Target, the protein component of ribonuclease P from Alphaproteobacteria: MCSTLGDKNQSISSLKNRADFLRLNKSGKKWIAKNLIIQADEGTGEGRLRYGITVTKKTYKSAVKRNRIKRRLRALANDILKNKAIKNKDYVLIGRPSTLDAPYQTLEKDLIWCLKRMECHA

Starting design, a 71-residue minibinder: QEQEEEDPGDMTEEEMLANMSENERAMYLYQEHMAELMERQGHTYEQYMEFHDGKSIEEVLAEAKAFVAAQ

This is the structural model for those sequences.
């Protein structure tokens, strides 16, 4: 009962290159919600949905706090982008100060709202 | 004990802002302004979202540009 790694139906992976993050920041569509910001652009990753996460040092100087935000946003991406976002696009989730402690359900609402506003909701 | 990571998504605020277009900066400033204003007026976050949902992105951009021009 061994499942293959990288099942063909998993449609989500992470952005690995800083150049992709800079490209999305420069040319991507953006929408700002209370507890996160999202960027989106056409994908260059072989038709897959790819995502990345940015939390600046201005948001929090503490690496522990930035890493907590990143963990929360990774969970959010796997819960929402995988199931509710248009494929063949690249996304970046940007943490805000309130991302650290906002209720998770509020983060879900924020991301879904952003996807709808940017016409990336599937 | 948590390990510090070199993340390709680590970007300074200055880098993020420098890459924004004039339209994107206007949108950022306007959305921040409207969120703060509506909160001060006692509106809920849901009411803030509904305020934006009644308008297309193009309409919100036009309001954002007018807002910035009036500063």
């Amino acid at each position: 009962m061994c499942s293959t790694l990288g099942d063909k139906n998993q449609s989500i992976s992470s952005l690995k290159n800083r150049a992709d993050f800079l490209r999305l920041n420069k040319s991507g569509k953006k929408w700002i919600a209370k507890n996160l910001i999202i960027q989106a652009d056409e994908g260059t990753g072989e038709g897959r949905l790819r995502y990345g996460i940015t939390v600046t040092k201005k948001t929090y100087k503490s690496a522990v706090k930035r890493n907590r935000i990143k963990r929360r946003l990774r969970a959010l991406a796997n819960d929402i982008l995988k199931n509710k976002a248009i494929k063949n696009k690249d996304y970046v989730l940007i943490g805000r100060p309130s991302t650290l402690d906002a209720p998770y359900q509020t983060l879900e609402k924020d991301l879904i709202w952003c996807l709808k506003r940017m016409e990336c909701h599937a | 004990q948590e390990q510090e990571e070199e993340d390709p998504g680590d970007m300074t605020e200055e880098e993020m802002l420098a890459n924004m277009s004039e339209n994107e900066r206007a949108m950022y400033l306007y959305q921040e302004h409207m969120a703060e204003l509506m909160e001060r007026q006692g509106h809920t976050y849901e009411q803030y979202m509904e305020f934006h949902d009644g308008k297309s992105i193009e309409e919100v951009l036009a309001e954002a540009k007018a807002f910035v021009a009036a500063q």

The site was a broad, largely basic surface. The binder's N-terminal loop and helix 1 lay against the target's R18, F21, L22, N25 and K70. Helix 2 crossed the target strand carrying K30, W31 and I32, while helix 3 and the loop after it reached W113 and R117 on a target helix. All structures and binding effects described here were computed, and none was measured.

The first mutant, made with the starting design as the template, was E2M, at a loop residue with no lasting hold on the target. It was predicted to be tolerated, ranking about level with the template, and was not kept. The methionine found no partner either. The backbone hydrogen bond from binder P8 to target R18 disappeared at no apparent cost.

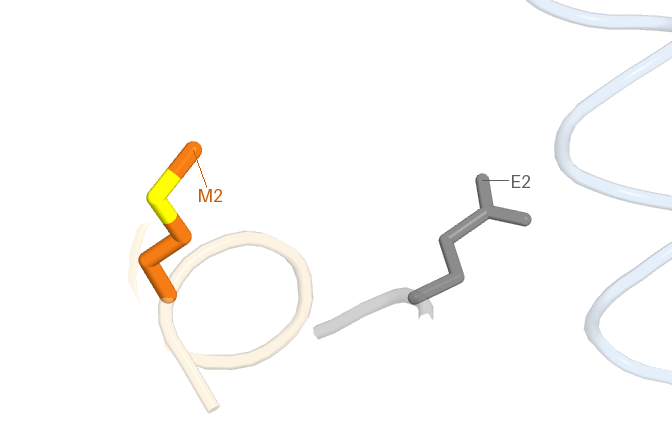
E2M, with the old binder overlaid on the new pose and no target residue near enough to draw; close-ups show the old side chain gray, the new one orange and target residues blue. Each close-up shows one of several predicted models, with close polar atoms joined by dashes; the text follows the consensus of the predictions, so the two can differ.

E24R reversed the charge of a helix 2 glutamate that lay against target K30 and formed a salt bridge with it. The mutant ranked worse, and its position on the target could not be modelled reliably. Putting a positive charge beside that lysine probably turned attraction into repulsion.

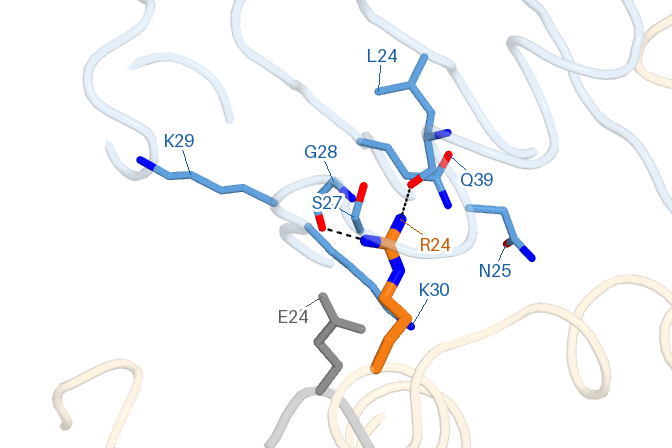
E24R with target L24, N25, S27, G28, K29, K30 and Q39.

S56Y put an aromatic ring in the loop after helix 3, where the serine only grazed target R117. It was predicted to be damaging and gave no trustworthy binding arrangement. So marginal a contact hardly explained this; perhaps the loop needed a small residue to lead into helix 4.

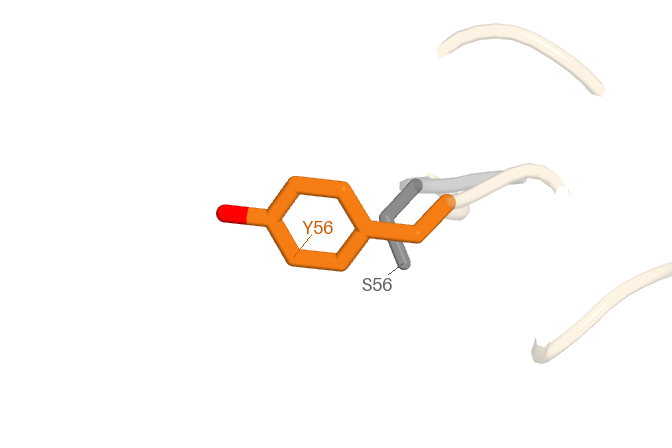
S56Y, with no target residue near enough to draw.

In helix 3, M49L replaced a methionine that rested on target K109 and W113. This mutant ranked worse, with its placement left uncertain. Leucine is similarly hydrophobic but shorter and branched, so reach and flexibility may have mattered more than greasiness beside the tryptophan.

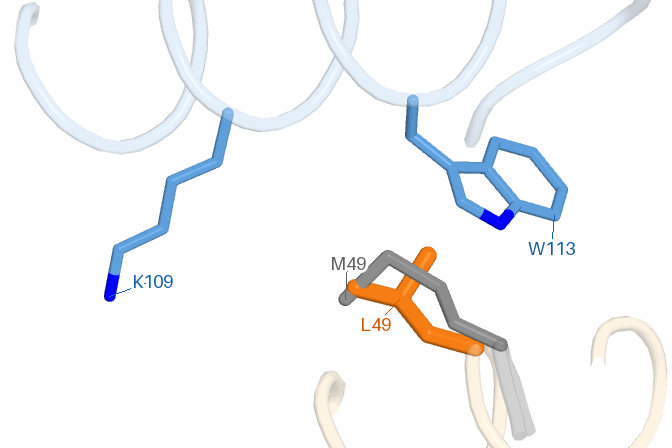
M49L with target K109 and W113.

K55M removed the charge from a loop lysine whose backbone hydrogen-bonded to target R117. The edit was predicted to be damaging. That bond survived, as a main-chain interaction can, but the distant links from binder P8 to target R18 and binder E32 to target R96 were lost. Nothing local accounted for the decline.

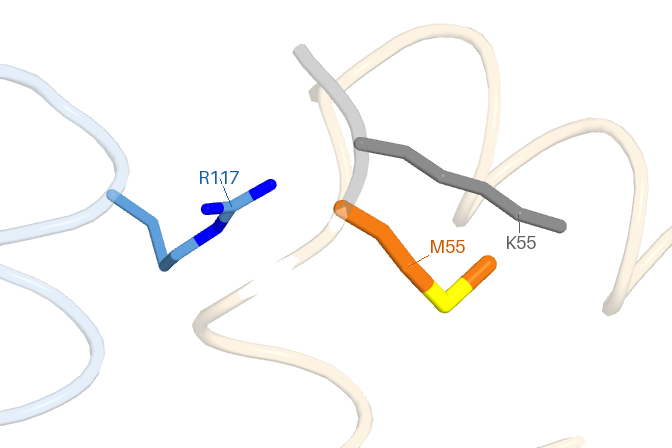
K55M with target R117.

H52M changed a helix 3 histidine that touched both target W31 and W113 and made a backbone hydrogen bond to R117. It ranked far better and became the template. The methionine kept W31 and the backbone bond but let go of W113, while binder Y45 lost target D110 and binder Y48 lost W113. The gain therefore did not come from added contacts. A pliable, nonpolar side chain plausibly fitted against W31 better than a polar ring did.

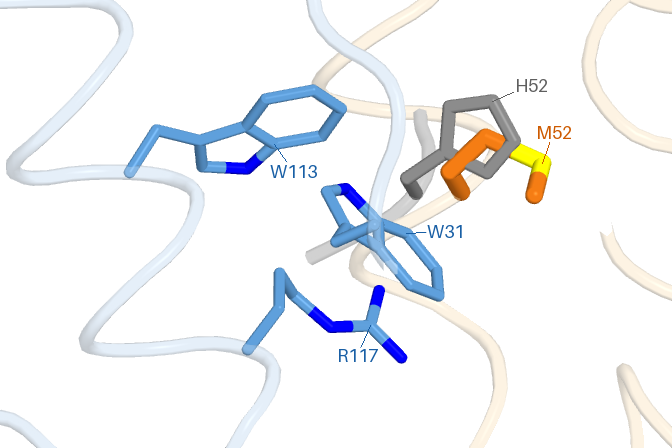
H52M with target W31, W113 and R117.

Back in the N-terminal loop, P8Q replaced a proline nestled against target K16, R18 and F21. This was predicted to be severely damaging. The glutamine merely brushed K70, binder D10 lost its salt bridge to that lysine, and binder N19 came away from target N25 and K26. Binder Y45 regained target D110 and binder M49 regained K109, without rescuing the mutant. The proline had probably both filled a small pocket and stiffened the loop.

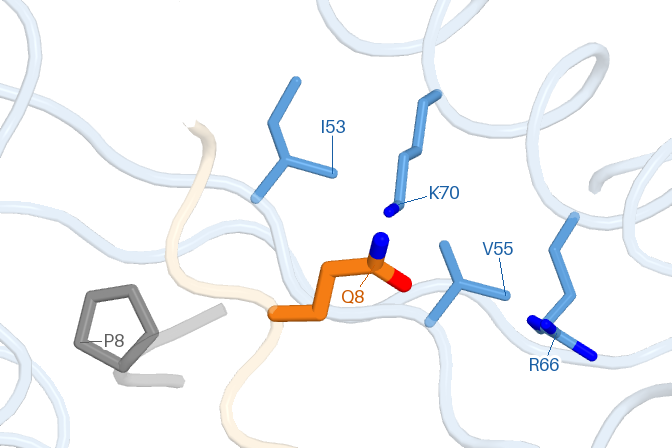
P8Q with target I53, V55, R66 and K70, the old binder overlaid on the new pose.

P8Y offered the same K16, R18 and F21 patch an aromatic ring in place of the proline. It too ranked far worse. The tyrosine made no persistent contact, and the bonds from binder E13 to target K58 and binder N19 to target K26 went, although helix 3 again recovered contacts. With both a polar and an aromatic replacement failing, proline's compact shape and constrained backbone seemed to be what counted.

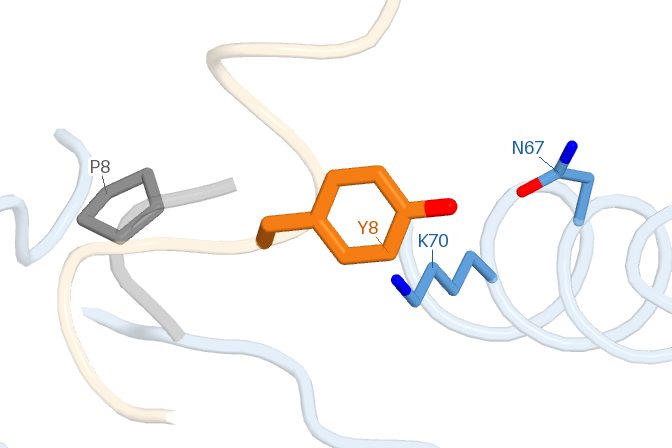
P8Y with target N67 and K70, the old binder overlaid on the new pose.

E4Q neutralised a loop glutamate that formed a salt bridge with target R66 in the template. A large loss was predicted. The glutamine did not hold the target, and binder N19 again lost K26 as binder Y45 regained D110. Because the two side chains are nearly the same size, the negative charge was the likely anchor for this end of the loop.

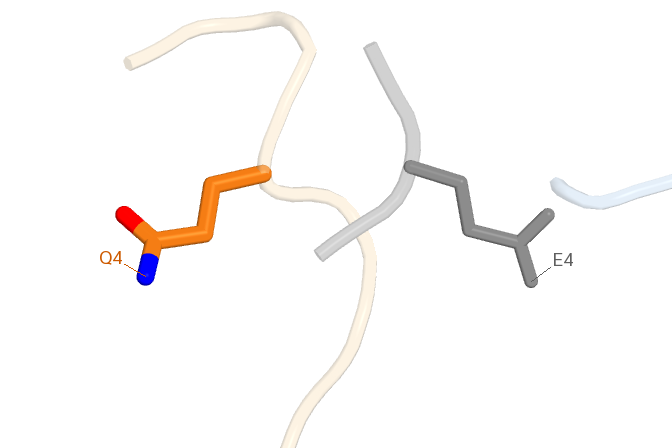
E4Q, with the old binder overlaid on the new pose and no target residue near enough to draw.

M49K revisited the helix 3 methionine, which now touched only target W113. It was predicted to be advantageous and was carried forward alongside H52M. The lysine still lay on W113, and binder N19 moved its hydrogen bond from the backbone of target K26 to that of L22. Like methionine, and unlike leucine, lysine has a long unbranched chain that can stretch along an indole ring. Its charge may have added a cation–π attraction, though leucine had been tried on a different template.

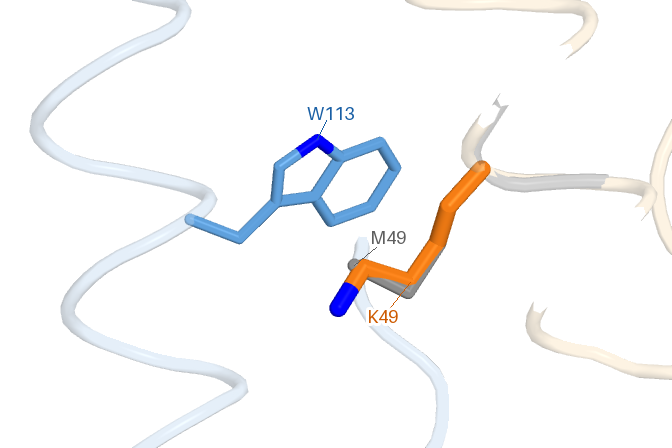
M49K with target W113.

A35L enlarged a helix 2 alanine that had no consistent contact with the target. The mutant ranked better and became the new template. The leucine reached target K34, and binder N19 switched back from L22 to K26. A lysine's hydrocarbon stem makes a useful packing surface, and covering it probably extended the interface along helix 2.

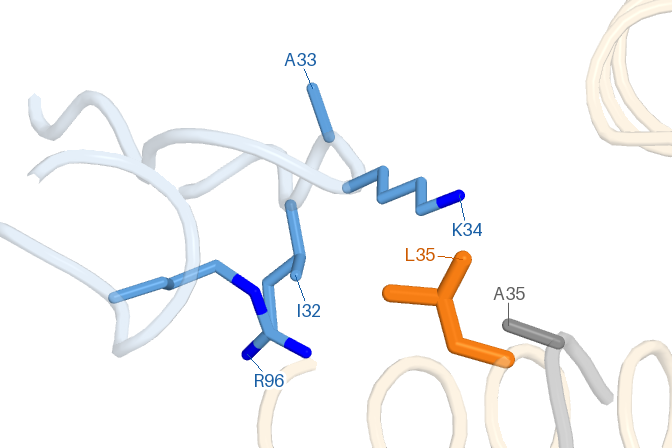
A35L with target I32, A33, K34 and R96.

D7E lengthened a loop aspartate that was paired with target K70. The edit was predicted to be tolerated, with no real gain, so the template stayed. Glutamate made the same salt bridge, suggesting that the flexible lysine could meet an acid of either length.

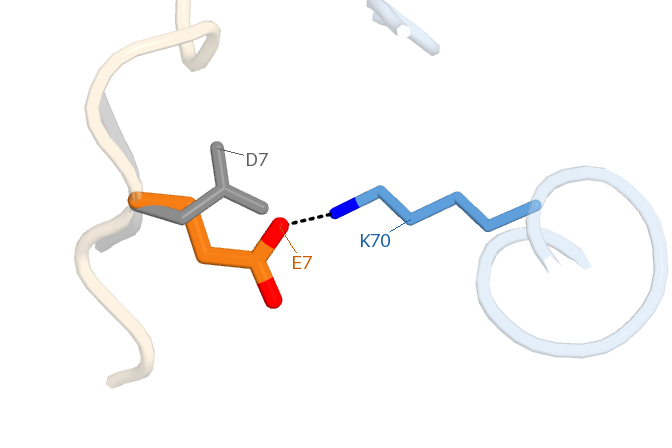
D7E with target K70.

E24F returned to the helix 2 glutamate, which in this template sat against target S27, G28 and K30. It ranked far worse. The phenylalanine retained only K30, binder P8 lost its hold on target R18, and binder M16 stopped packing against target N25. A new salt bridge from binder E39 to target K34 did not compensate. Together with E24R, this suggested that the tight, basic corner suited an acid better than a bulky side chain, charged or not.

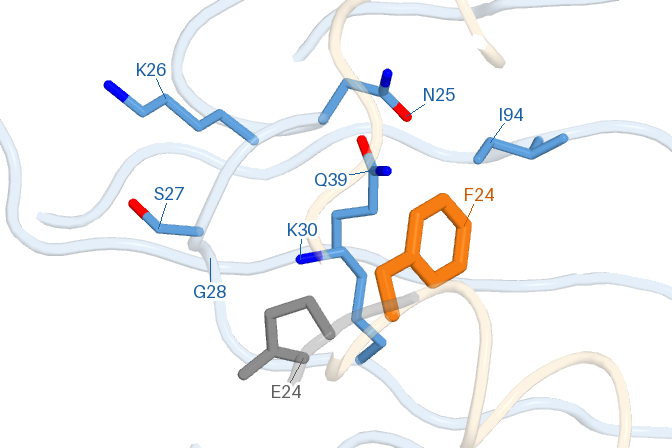
E24F with target N25, K26, S27, G28, K30, Q39 and I94.

Between helices 1 and 2, S21E replaced a serine that hydrogen-bonded to the backbone of target K26 through both its main chain and its hydroxyl. The ranking was essentially unchanged, and the edit was not adopted. The glutamate kept the main-chain bond and traded the hydroxyl's bond for packing against K26 and S27, apparently an even exchange.

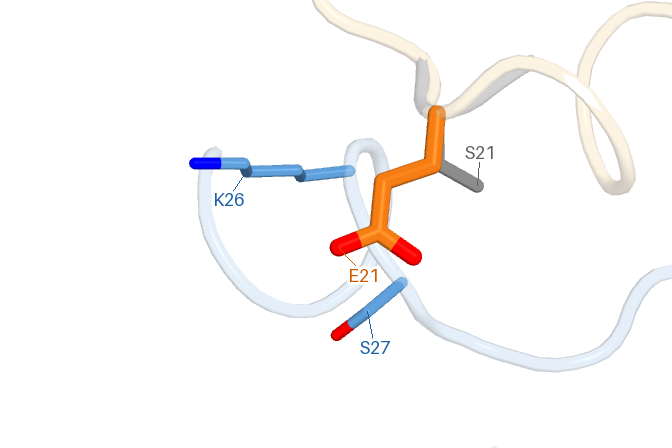
S21E with target K26 and S27.

K49R exchanged the lysine lying on target W113 for the other long basic residue. It was predicted to be tolerated but no better, and the lysine stayed. Arginine also rested on W113, and binder Y48 regained contact with that ring. This fitted the idea that the position favored a long, flexible side chain, with either positive group serving.

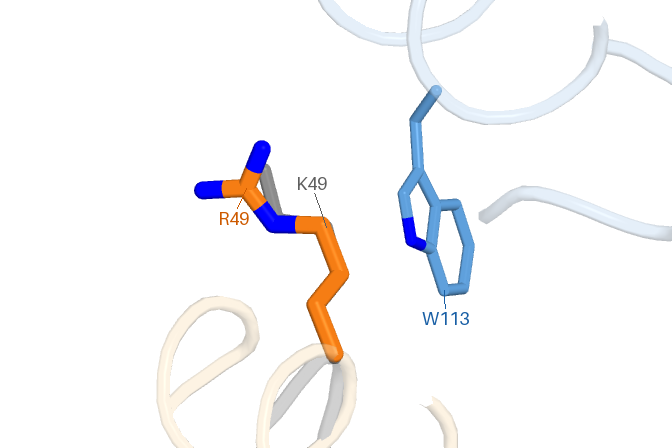
K49R with target W113.

Q1E added a negative charge at the binder's N-terminus, where the glutamine had no stable partner. It ranked about the same as the template and was not kept. The glutamate also stayed free, so extra acidity seemed to offer little without a specific basic residue to pair with.

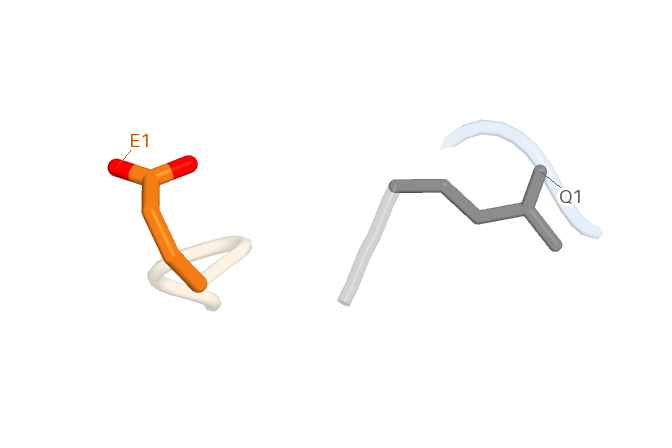
Q1E, with the old binder overlaid on the new pose and no target residue near enough to draw.

The best design overall carried L35, K49 and M52, that is, A35L+M49K+H52M: QEQEEEDPGDMTEEEMLANMSENERAMYLYQEHMLELMERQGHTYEQYKEFMDGKSIEEVLAEAKAFVAAQ

It ranked far better than the starting design, and its interface was predicted with confidence. In that model, binder M52 again touched both target tryptophans, and binder Y45 had its hydrogen bond to target D110.

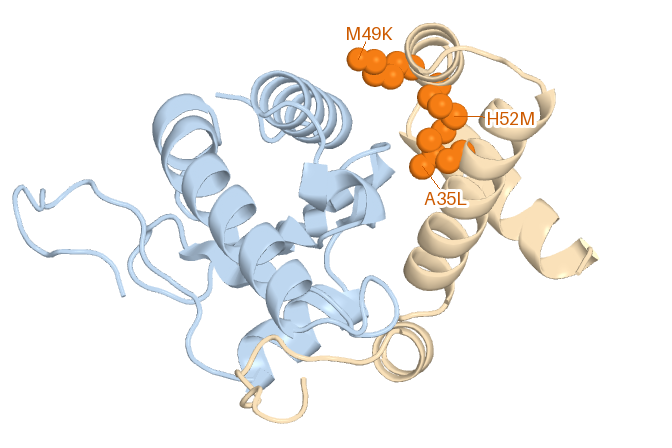
The whole final complex, with the target pale blue, the binder pale orange and the side chains that differ from the start as orange spheres.

Along the binder's N-terminal loop, the predictions favored acids placed against particular basic residues: E4 at target R66, and either aspartate or glutamate at position 7 for target K70. They also favored proline at position 8, against target K16, R18 and F21. In helix 2, they preferred glutamate at position 24 beside target K30, and leucine over alanine at position 35 to reach target K34. Around the target's W31 and W113, they favored flexible side chains, with nonpolar methionine at binder position 52 and lysine or arginine at 49. Binder M11, N19, Y28, Q31, Y45 and D53 also supported the modelled interface, but were never varied.

The changes to avoid, by these predictions, were neutralising E4, replacing P8, putting a bulky or positive residue at 24, branching the side chain at 49, and swapping K55 for methionine or S56 for tyrosine. The edits at the free N-terminal tip made no appreciable difference to predicted binding.